# Reviewing antibody changes against turkey Armadillo repeat-containing protein 1

The target is Armadillo repeat-containing protein 1 from Meleagris gallopavo, possibly a single domain of it.

Target sequence: MNSTMSEEPDALSVVNQLRDLAADPLNRRAIVQDQGCLPGLILFLDHPSPPVVHSALLALRYLAECRANREKMKGELGMMLSLQNVIQK

The binder is an antibody Fv, numbered sequentially along each chain.

Starting design: VH: QVQLQQSGPGLVKPSQTLSLTCGISGDSVSSTGSIWNWLRQSPSRGLEWLGRTFYYSSWNNDYAVSMKSRITINPDTSRNQFSLQLNSVTPEDTAVYYCARGKSIEGFPIFFALDVWGRGTLVTVSS VL: QSVLTQPPSASGTPGQRVTISCSGSSSLVRIAGVNWYQQVPGKPPKLLIYYNSNRPSGVSDRFSGSKSGTSASLAISGLQSEDEADYYCEAYDLSLKTVVFGGGTKLTVL

In silico complex, binder last:
Amino acid sequence: MNSTMSEEPDALSVVNQLRDLAADPLNRRAIVQDQGCLPGLILFLDHPSPPVVHSALLALRYLAECRANREKMKGELGMMLSLQNVIQK
Amino acid sequence: QVQLQQSGPGLVKPSQTLSLTCGISGDSVSSTGSIWNWLRQSPSRGLEWLGRTFYYSSWNNDYAVSMKSRITINPDTSRNQFSLQLNSVTPEDTAVYYCARGKSIEGFPIFFALDVWGRGTLVTVSS
Amino acid sequence: QSVLTQPPSASGTPGQRVTISCSGSSSLVRIAGVNWYQQVPGKPPKLLIYYNSNRPSGVSDRFSGSKSGTSASLAISGLQSEDEADYYCEAYDLSLKTVVFGGGTKLTVL
């Protein structure tokens, strides 16, 4: 009688949702404080689909606008370099 | 294939601590991407989420705002189970209690759904 | 503030299409995606739809989900007597770190 999740939603759909949530200043602190969101967004920077990478970068850029997030985001290895390289394109 | 086995007493006196255990088969309590939840259901309150525990780089707990002063959810990796303790119970805590596995979507713990449920345990709080 | 609103009841006749609505605040309905659960009396809830529109393995394609703005909808096509159950929507409130369920909709098959 169990129903099991056998298909993942499209990665673009998920990262776009995170981008839209991050665009609201009221959500930025909570998103970064979640243990999985920041590492997951950083992993999506290596995704083969350019729209996924672009949406992950926008999400990260929104999150960085919150001063309270700055210390934790600096602690993620390589994240700031990835943001600068891709956003400048 | 994942199954949840609930155990614990069905009768608890007011002011005591309600304790339930959920055993896991077919998955690991420490598996990244699995989120371990307790819920309850009563005619007056409907279906109510109590909290969760999960391993994502480290152990994490989230509790419903209404419950967080009284609730503890603990994983036990050696027994592959997780527990609920609810302190200072009253008759309003009478409900069917469920454990449930949440599965994260694309690795984000804020996107998950409860895809495996225990059978439920009726807990009555009465003198 | 953390409320998902469903109609308390819905009904239809066999073969009809029935929809059940779920509405909430913008921050709630848009944040985590909406999940749907079916509960037959005497049994635990069963996942029916996850992340707005995805159907788990073992769930009939007569069930479909959608979301628009702050409202989500569950549709049941080709209504059958075994669809008579309670239906719950659910979403994660990010700001409160709390899972929120709707009040449930009792579906009666006439």

The site combines the target's N-terminal loop, M1 to D10, with a helical surface bearing hydrophobic V14, L18, L21 and F44 beside polar S13 and Q17. A short loop contributes D34 and Q35. All structures and binding changes here come from computation, and none has been observed experimentally. Each step is compared with the incumbent, the best design so far.

## Step 1: heavy-chain P109Y

With P109Y in CDR-H3, the modelled interaction gets stronger. Proline rests on target G36, whereas tyrosine only grazes D34 and G36. Elsewhere, heavy-chain E106 gains packing on target E8, and light-chain N54 on target P9. The benefit may be indirect, since removing proline frees the loop backbone. The change is carried forward.

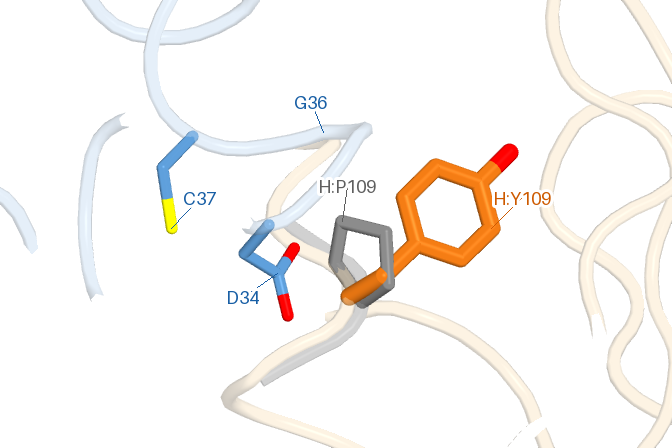
Heavy-chain P109Y near target D34, G36 and C37, with the old side chain gray, the new one orange and target residues blue. In every panel, a dashed line is a polar contact in that particular model; the text counts only contacts that most of the models share.

## Step 2: heavy-chain Y56R

Y56R in CDR-H2 ranks lower. Tyrosine lies against target P39, while arginine cannot be placed reliably. A flexible, charged side chain may be a poor substitute for a flat ring against proline, though the uncertain placement makes this tentative. Tyrosine stays.

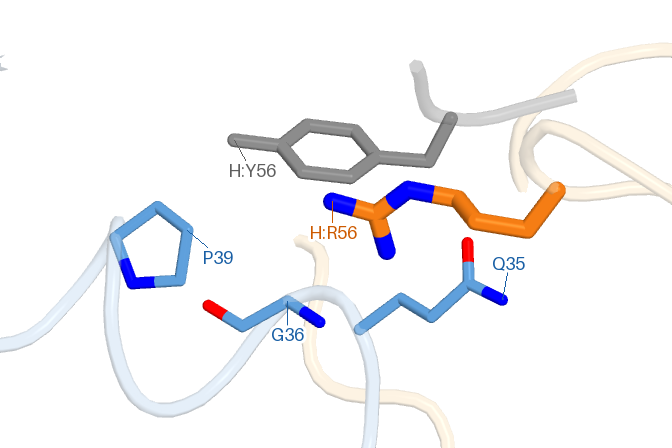
Heavy-chain Y56R with target Q35, G36 and P39.

## Step 3: heavy-chain G107L

G107L leaves computed binding about level. This CDR-H3 glycine hardly reaches target G36, and leucine packs against G36, P39 and G40. Its neighbours shift, however: heavy-chain I105 trades target M5 for V14, and heavy-chain E106 loses V14. Gains and losses may cancel, and the incumbent stands.

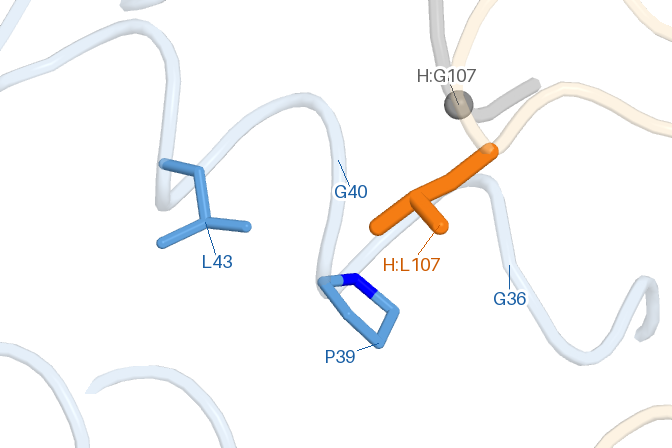
Heavy-chain G107L with target G36, P39, G40 and L43.

## Step 4: light-chain Y51L

Y51L in CDR-L2 outperforms the incumbent in silico and is kept. Tyrosine covers target P9 and V14 and hydrogen-bonds to the S13 backbone; leucine gives up that bond and sits against S13, V14 and Q17. Light-chain N52 and N54 gain hydrogen bonds to target Q17 and S13, respectively. Heavy-chain E106 also loses its contacts with the like-charged target E8, so the gain may come from the surrounding rearrangement.

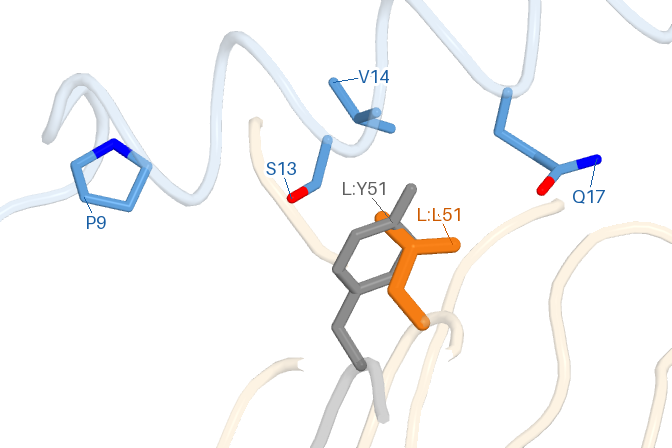
Light-chain Y51L with target P9, S13, V14 and Q17.

## Step 5: heavy-chain G107F and light-chain L51Y

Computed binding goes down sharply with G107F/L51Y, and both are discarded. Phenylalanine reaches target G36 and L43, where glycine has no stable contact. Tyrosine recovers target P9 and the S13 backbone bond. Meanwhile, heavy-chain E106 loses target A11 and V14 and again approaches E8. A bulky ring may displace CDR-H3, but this step cannot separate the two changes.

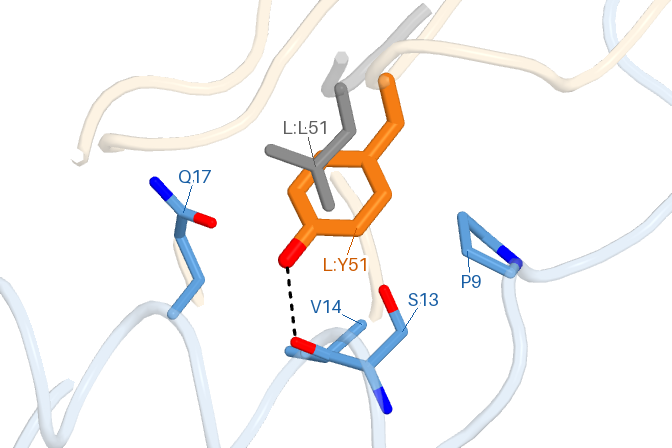
Light-chain L51Y with target P9, S13, V14 and Q17.

## Step 6: heavy-chain E106Y and light-chain I31R

E106Y/I31R is superior by the score and becomes the incumbent. The CDR-H3 glutamate hydrogen-bonds to target S6 but lies near acidic D10. Tyrosine keeps target A11, V14 and F44, adds packing on E8 and P9, and makes hydrogen bonds involving the backbone at both. In CDR-L1, isoleucine and arginine each only brush target L21. A neutral ring plausibly suits this hydrophobic patch edged with acids, although neither change is tested alone.

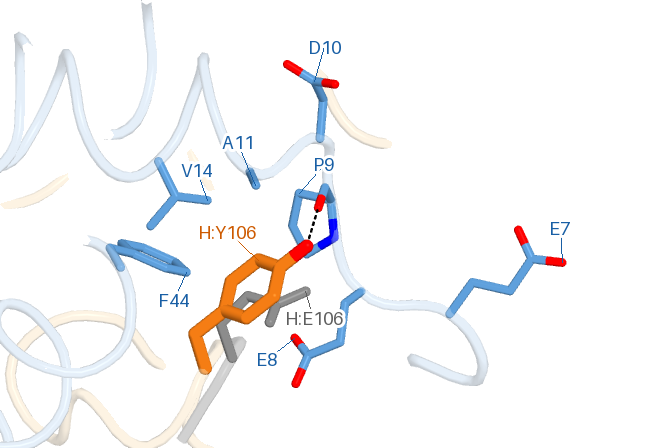
Heavy-chain E106Y with target E7, E8, P9, D10, A11, V14 and F44.

## Step 7: heavy-chain F111L

The ranking scarcely moves with F111L in CDR-H3. Phenylalanine spans target V14, Q17, L18 and L21, while leucine holds only L18. Small gains elsewhere, including heavy-chain I105 on target V14, may compensate. Phenylalanine is retained.

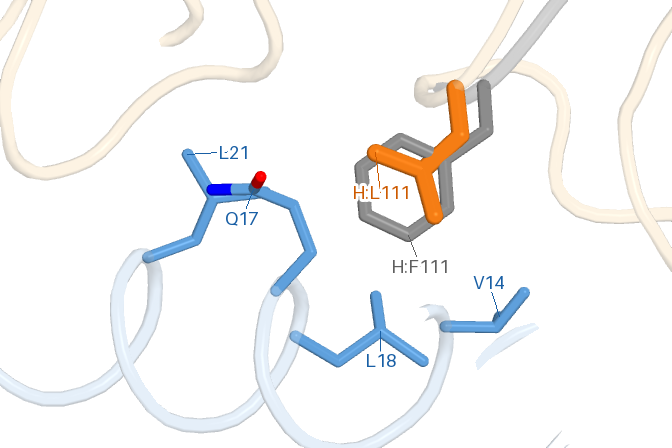
Heavy-chain F111L with target V14, Q17, L18 and L21.

## Step 8: heavy-chain Y56W/S57V/K103H

Y56W/S57V/K103H underperforms badly in silico and is dropped. Tryptophan keeps target Q35 and bonds to its backbone, but loses G36. Valine gives up serine's faint touch on Q35, and histidine packs on target M5 as lysine does. Heavy-chain Y106 also loses its backbone hydrogen bond to target E8. These modest shifts do not clearly explain so large a fall or single out one change.

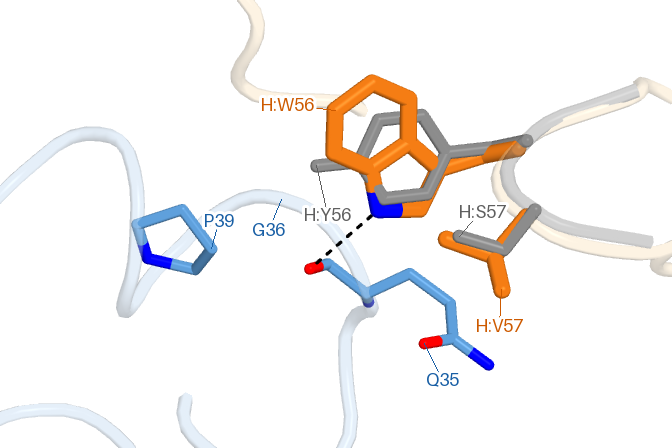
Heavy-chain Y56W and S57V with target Q35, G36 and P39.

## Step 9: heavy-chain Y106D

Y106D makes the modelled interaction much weaker. Aspartate keeps target E8 and V14 but loses P9, A11 and F44, and it brings a negative charge close to E8. Lost packing and repulsion probably both contribute. This single change shows that the position matters to the prediction, and tyrosine remains.

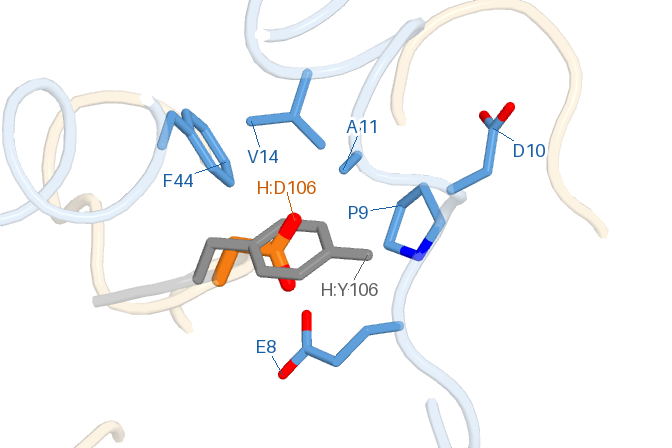
Heavy-chain Y106D with target E8, P9, D10, A11, V14 and F44.

## Step 10: light-chain G33D

G33D in CDR-L1 ranks about level with the incumbent. Glycine's backbone hydrogen bond to target Q17 gives way to aspartate packing against the same residue. The exchange appears even and is not adopted.

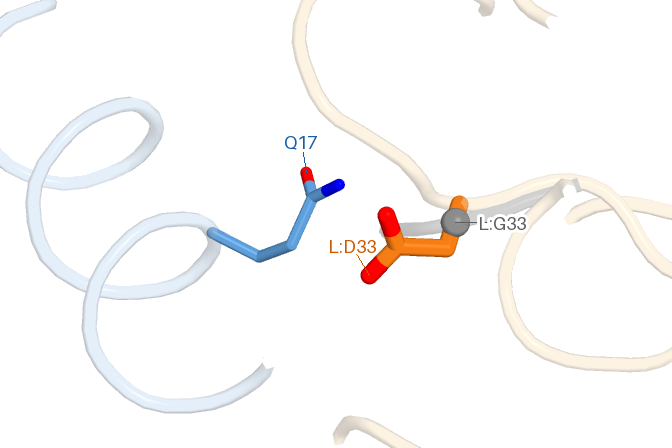
Light-chain G33D with target Q17.

## Step 11: heavy-chain N60Q/F111L

Computed binding holds steady with N60Q/F111L. In CDR-H2, asparagine's hydrogen bond to target Q35 becomes a glancing glutamine contact. Leucine again keeps only target L18, while heavy-chain I105 and light-chain L51 pick up V14, perhaps covering for the missing ring. Neither change is kept.

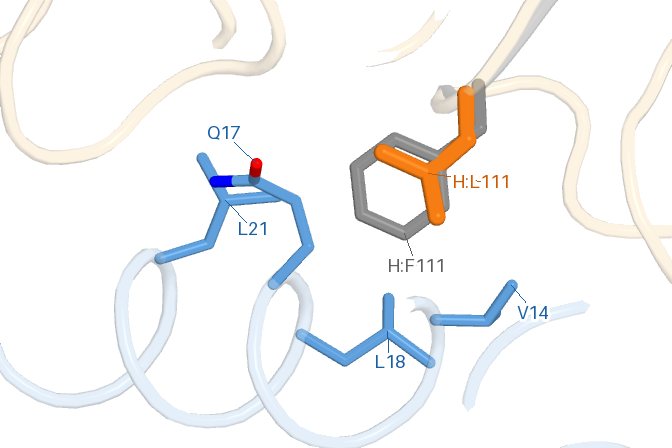
Heavy-chain F111L with target V14, Q17, L18 and L21.

## Step 12: heavy-chain F111V

F111V is inferior by the score and is set aside. Valine only skims target Q17 and L18, losing phenylalanine's reach to V14 and L21. Since leucine is tolerated and still packs on L18, the position seems to need a hydrophobic side chain long enough to get there.

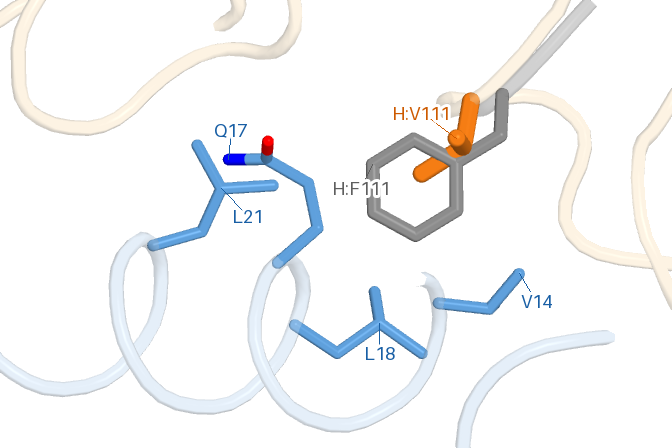
Heavy-chain F111V with target V14, Q17, L18 and L21.

## Step 13: heavy-chain F54Y and light-chain R31T/L51Y

Together, F54Y and R31T/L51Y rank higher, and all three are carried forward. Heavy-chain Y54 just reaches target D34, where phenylalanine has no lasting contact. Light-chain T31 improves on arginine's slight touch, packing on target L21 and bonding through its backbone to Q17. Light-chain Y51 replaces leucine's now marginal contacts with packing on target P9, S13 and V14 and a bond to the S13 backbone.

Light-chain R30 and K67 also gain hydrogen bonds to target Q17. Credit cannot be divided, but together with steps 4 and 5 this suggests that the value of light-chain Y51 depends on its surroundings.

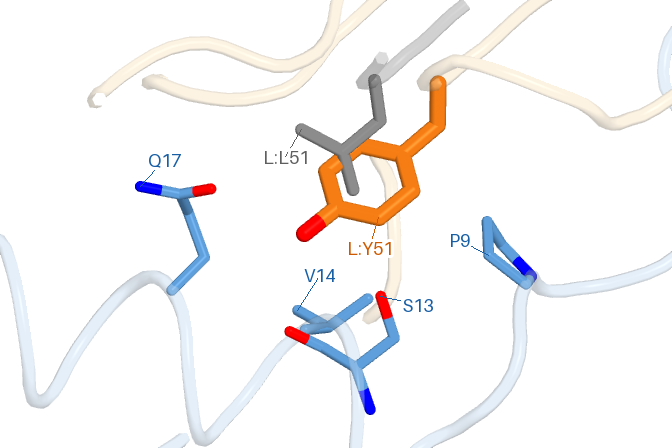
Light-chain L51Y with target P9, S13, V14 and Q17.

## Step 14: heavy-chain S57G

S57G makes no appreciable difference to the score. Neither residue at this CDR-H2 position holds a contact with the target, which probably explains the indifference. Serine stays.

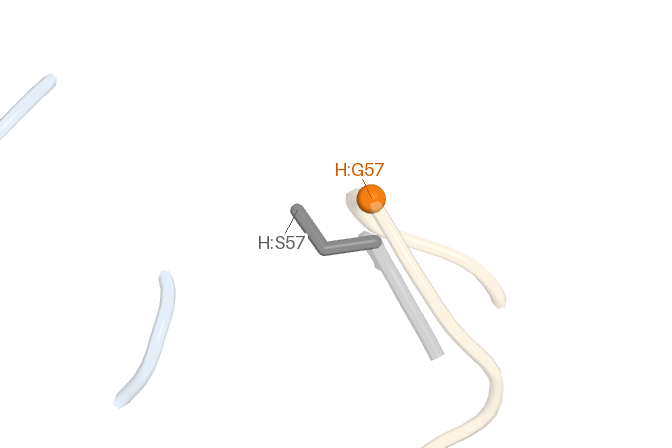
Heavy-chain S57G, with no target residue near enough to draw.

## Step 15: light-chain A32L

With A32L in CDR-L1, the modelled interaction is essentially unchanged. Alanine grazes target Q17, whereas leucine packs on L21. Light-chain K67 loses its hydrogen bond to Q17, possibly offsetting the added hydrophobic contact. The incumbent stands.

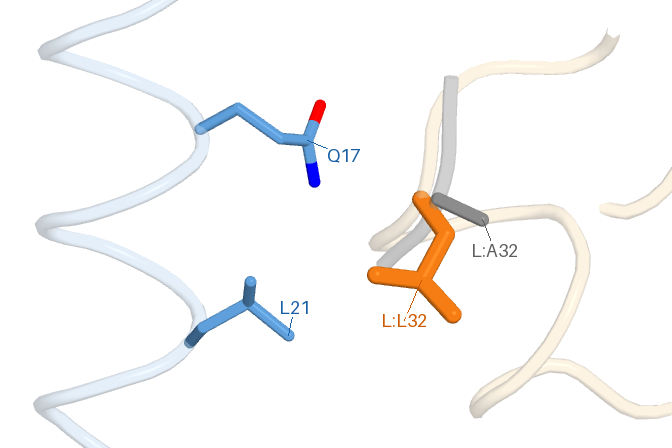
Light-chain A32L with target Q17 and L21.

## Step 16: heavy-chain N60Q

N60Q alone performs on a par with the incumbent in silico. The longer amide turns a faint contact with target Q35 into packing, but this edge of the site seems to offer little reward. Asparagine is retained.

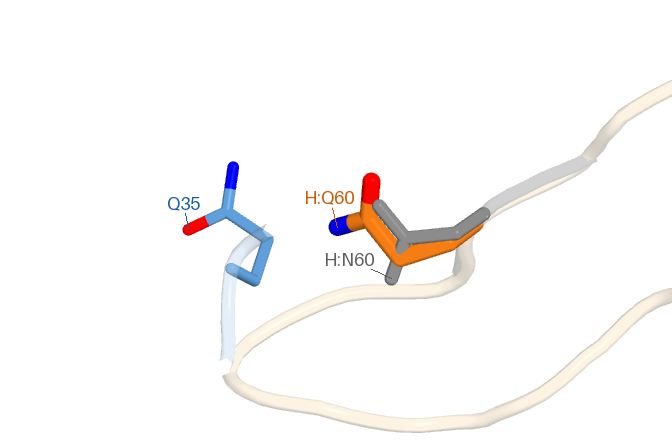
Heavy-chain N60Q with target Q35.

## Step 17: heavy-chain I110L and light-chain A32L

I110L/A32L leaves the ranking about where it is, and neither is adopted. Heavy-chain L110 keeps target D34, adds a backbone hydrogen bond to it and trades C37 for I31. Light-chain L32 goes beyond alanine's faint touch to pack on target Q17 and L18. However, heavy-chain F111 loses target L21 and light-chain K67 loses Q17, so contacts seem to be redistributed without net benefit.

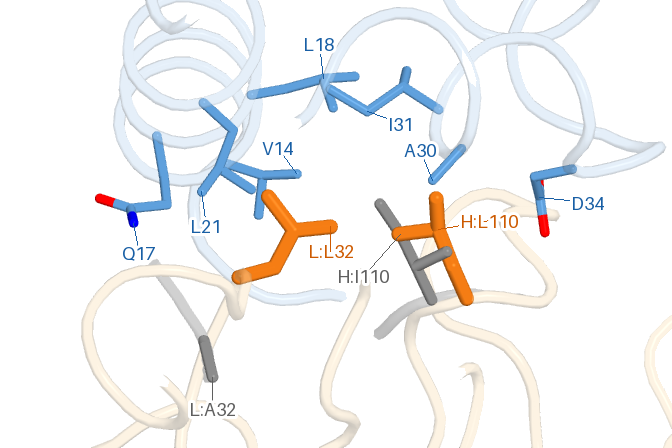
Heavy-chain I110L and light-chain A32L with target V14, Q17, L18, L21, A30, I31 and D34.

## The resulting design

The best design is the one from step 13. It ranks far higher than the start, and its interface is predicted with confidence. It carries heavy-chain F54Y/E106Y/P109Y and light-chain I31T, with light-chain position 51 back at tyrosine.

Final design: VH: QVQLQQSGPGLVKPSQTLSLTCGISGDSVSSTGSIWNWLRQSPSRGLEWLGRTYYYSSWNNDYAVSMKSRITINPDTSRNQFSLQLNSVTPEDTAVYYCARGKSIYGFYIFFALDVWGRGTLVTVSS VL: QSVLTQPPSASGTPGQRVTISCSGSSSLVRTAGVNWYQQVPGKPPKLLIYYNSNRPSGVSDRFSGSKSGTSASLAISGLQSEDEADYYCEAYDLSLKTVVFGGGTKLTVL

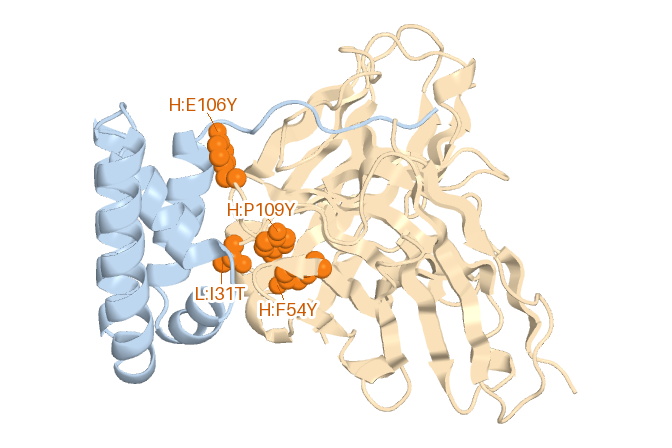
The final complex, with the target pale blue, the binder pale orange and side chains that differ from the start as orange spheres.

## What this target wants

The predictions favor a hydrophobic CDR-H3 across the helical surface. Heavy-chain position 106 suits a neutral aromatic spanning target P9, A11, V14 and F44. Heavy-chain position 111 suits phenylalanine or leucine, long enough to reach target L18. Heavy-chain F108, never varied, covers target V14, L18, C37, G40 and F44, and heavy-chain Y56 supplies a ring beside target Q35 and G36.

The favored design meets target Q17 with backbone hydrogen bonds from light-chain R30 and T31, and with light-chain K67. Light-chain position 51 takes tyrosine or leucine, depending on context. The target's N-terminal loop is held largely by untested residues, including light-chain L47, Y50, P56 and S57 and heavy-chain I105 and D115.

The predictions disfavor an acid at heavy-chain 106, near target E8 and D10, as well as valine at heavy-chain 111 and arginine at heavy-chain 56. Heavy-chain G107F and Y56W/S57V/K103H warrant caution, though they lose only in combinations. Extra packing from heavy-chain 60 or 107, or light-chain 32, brings no predicted gain by itself.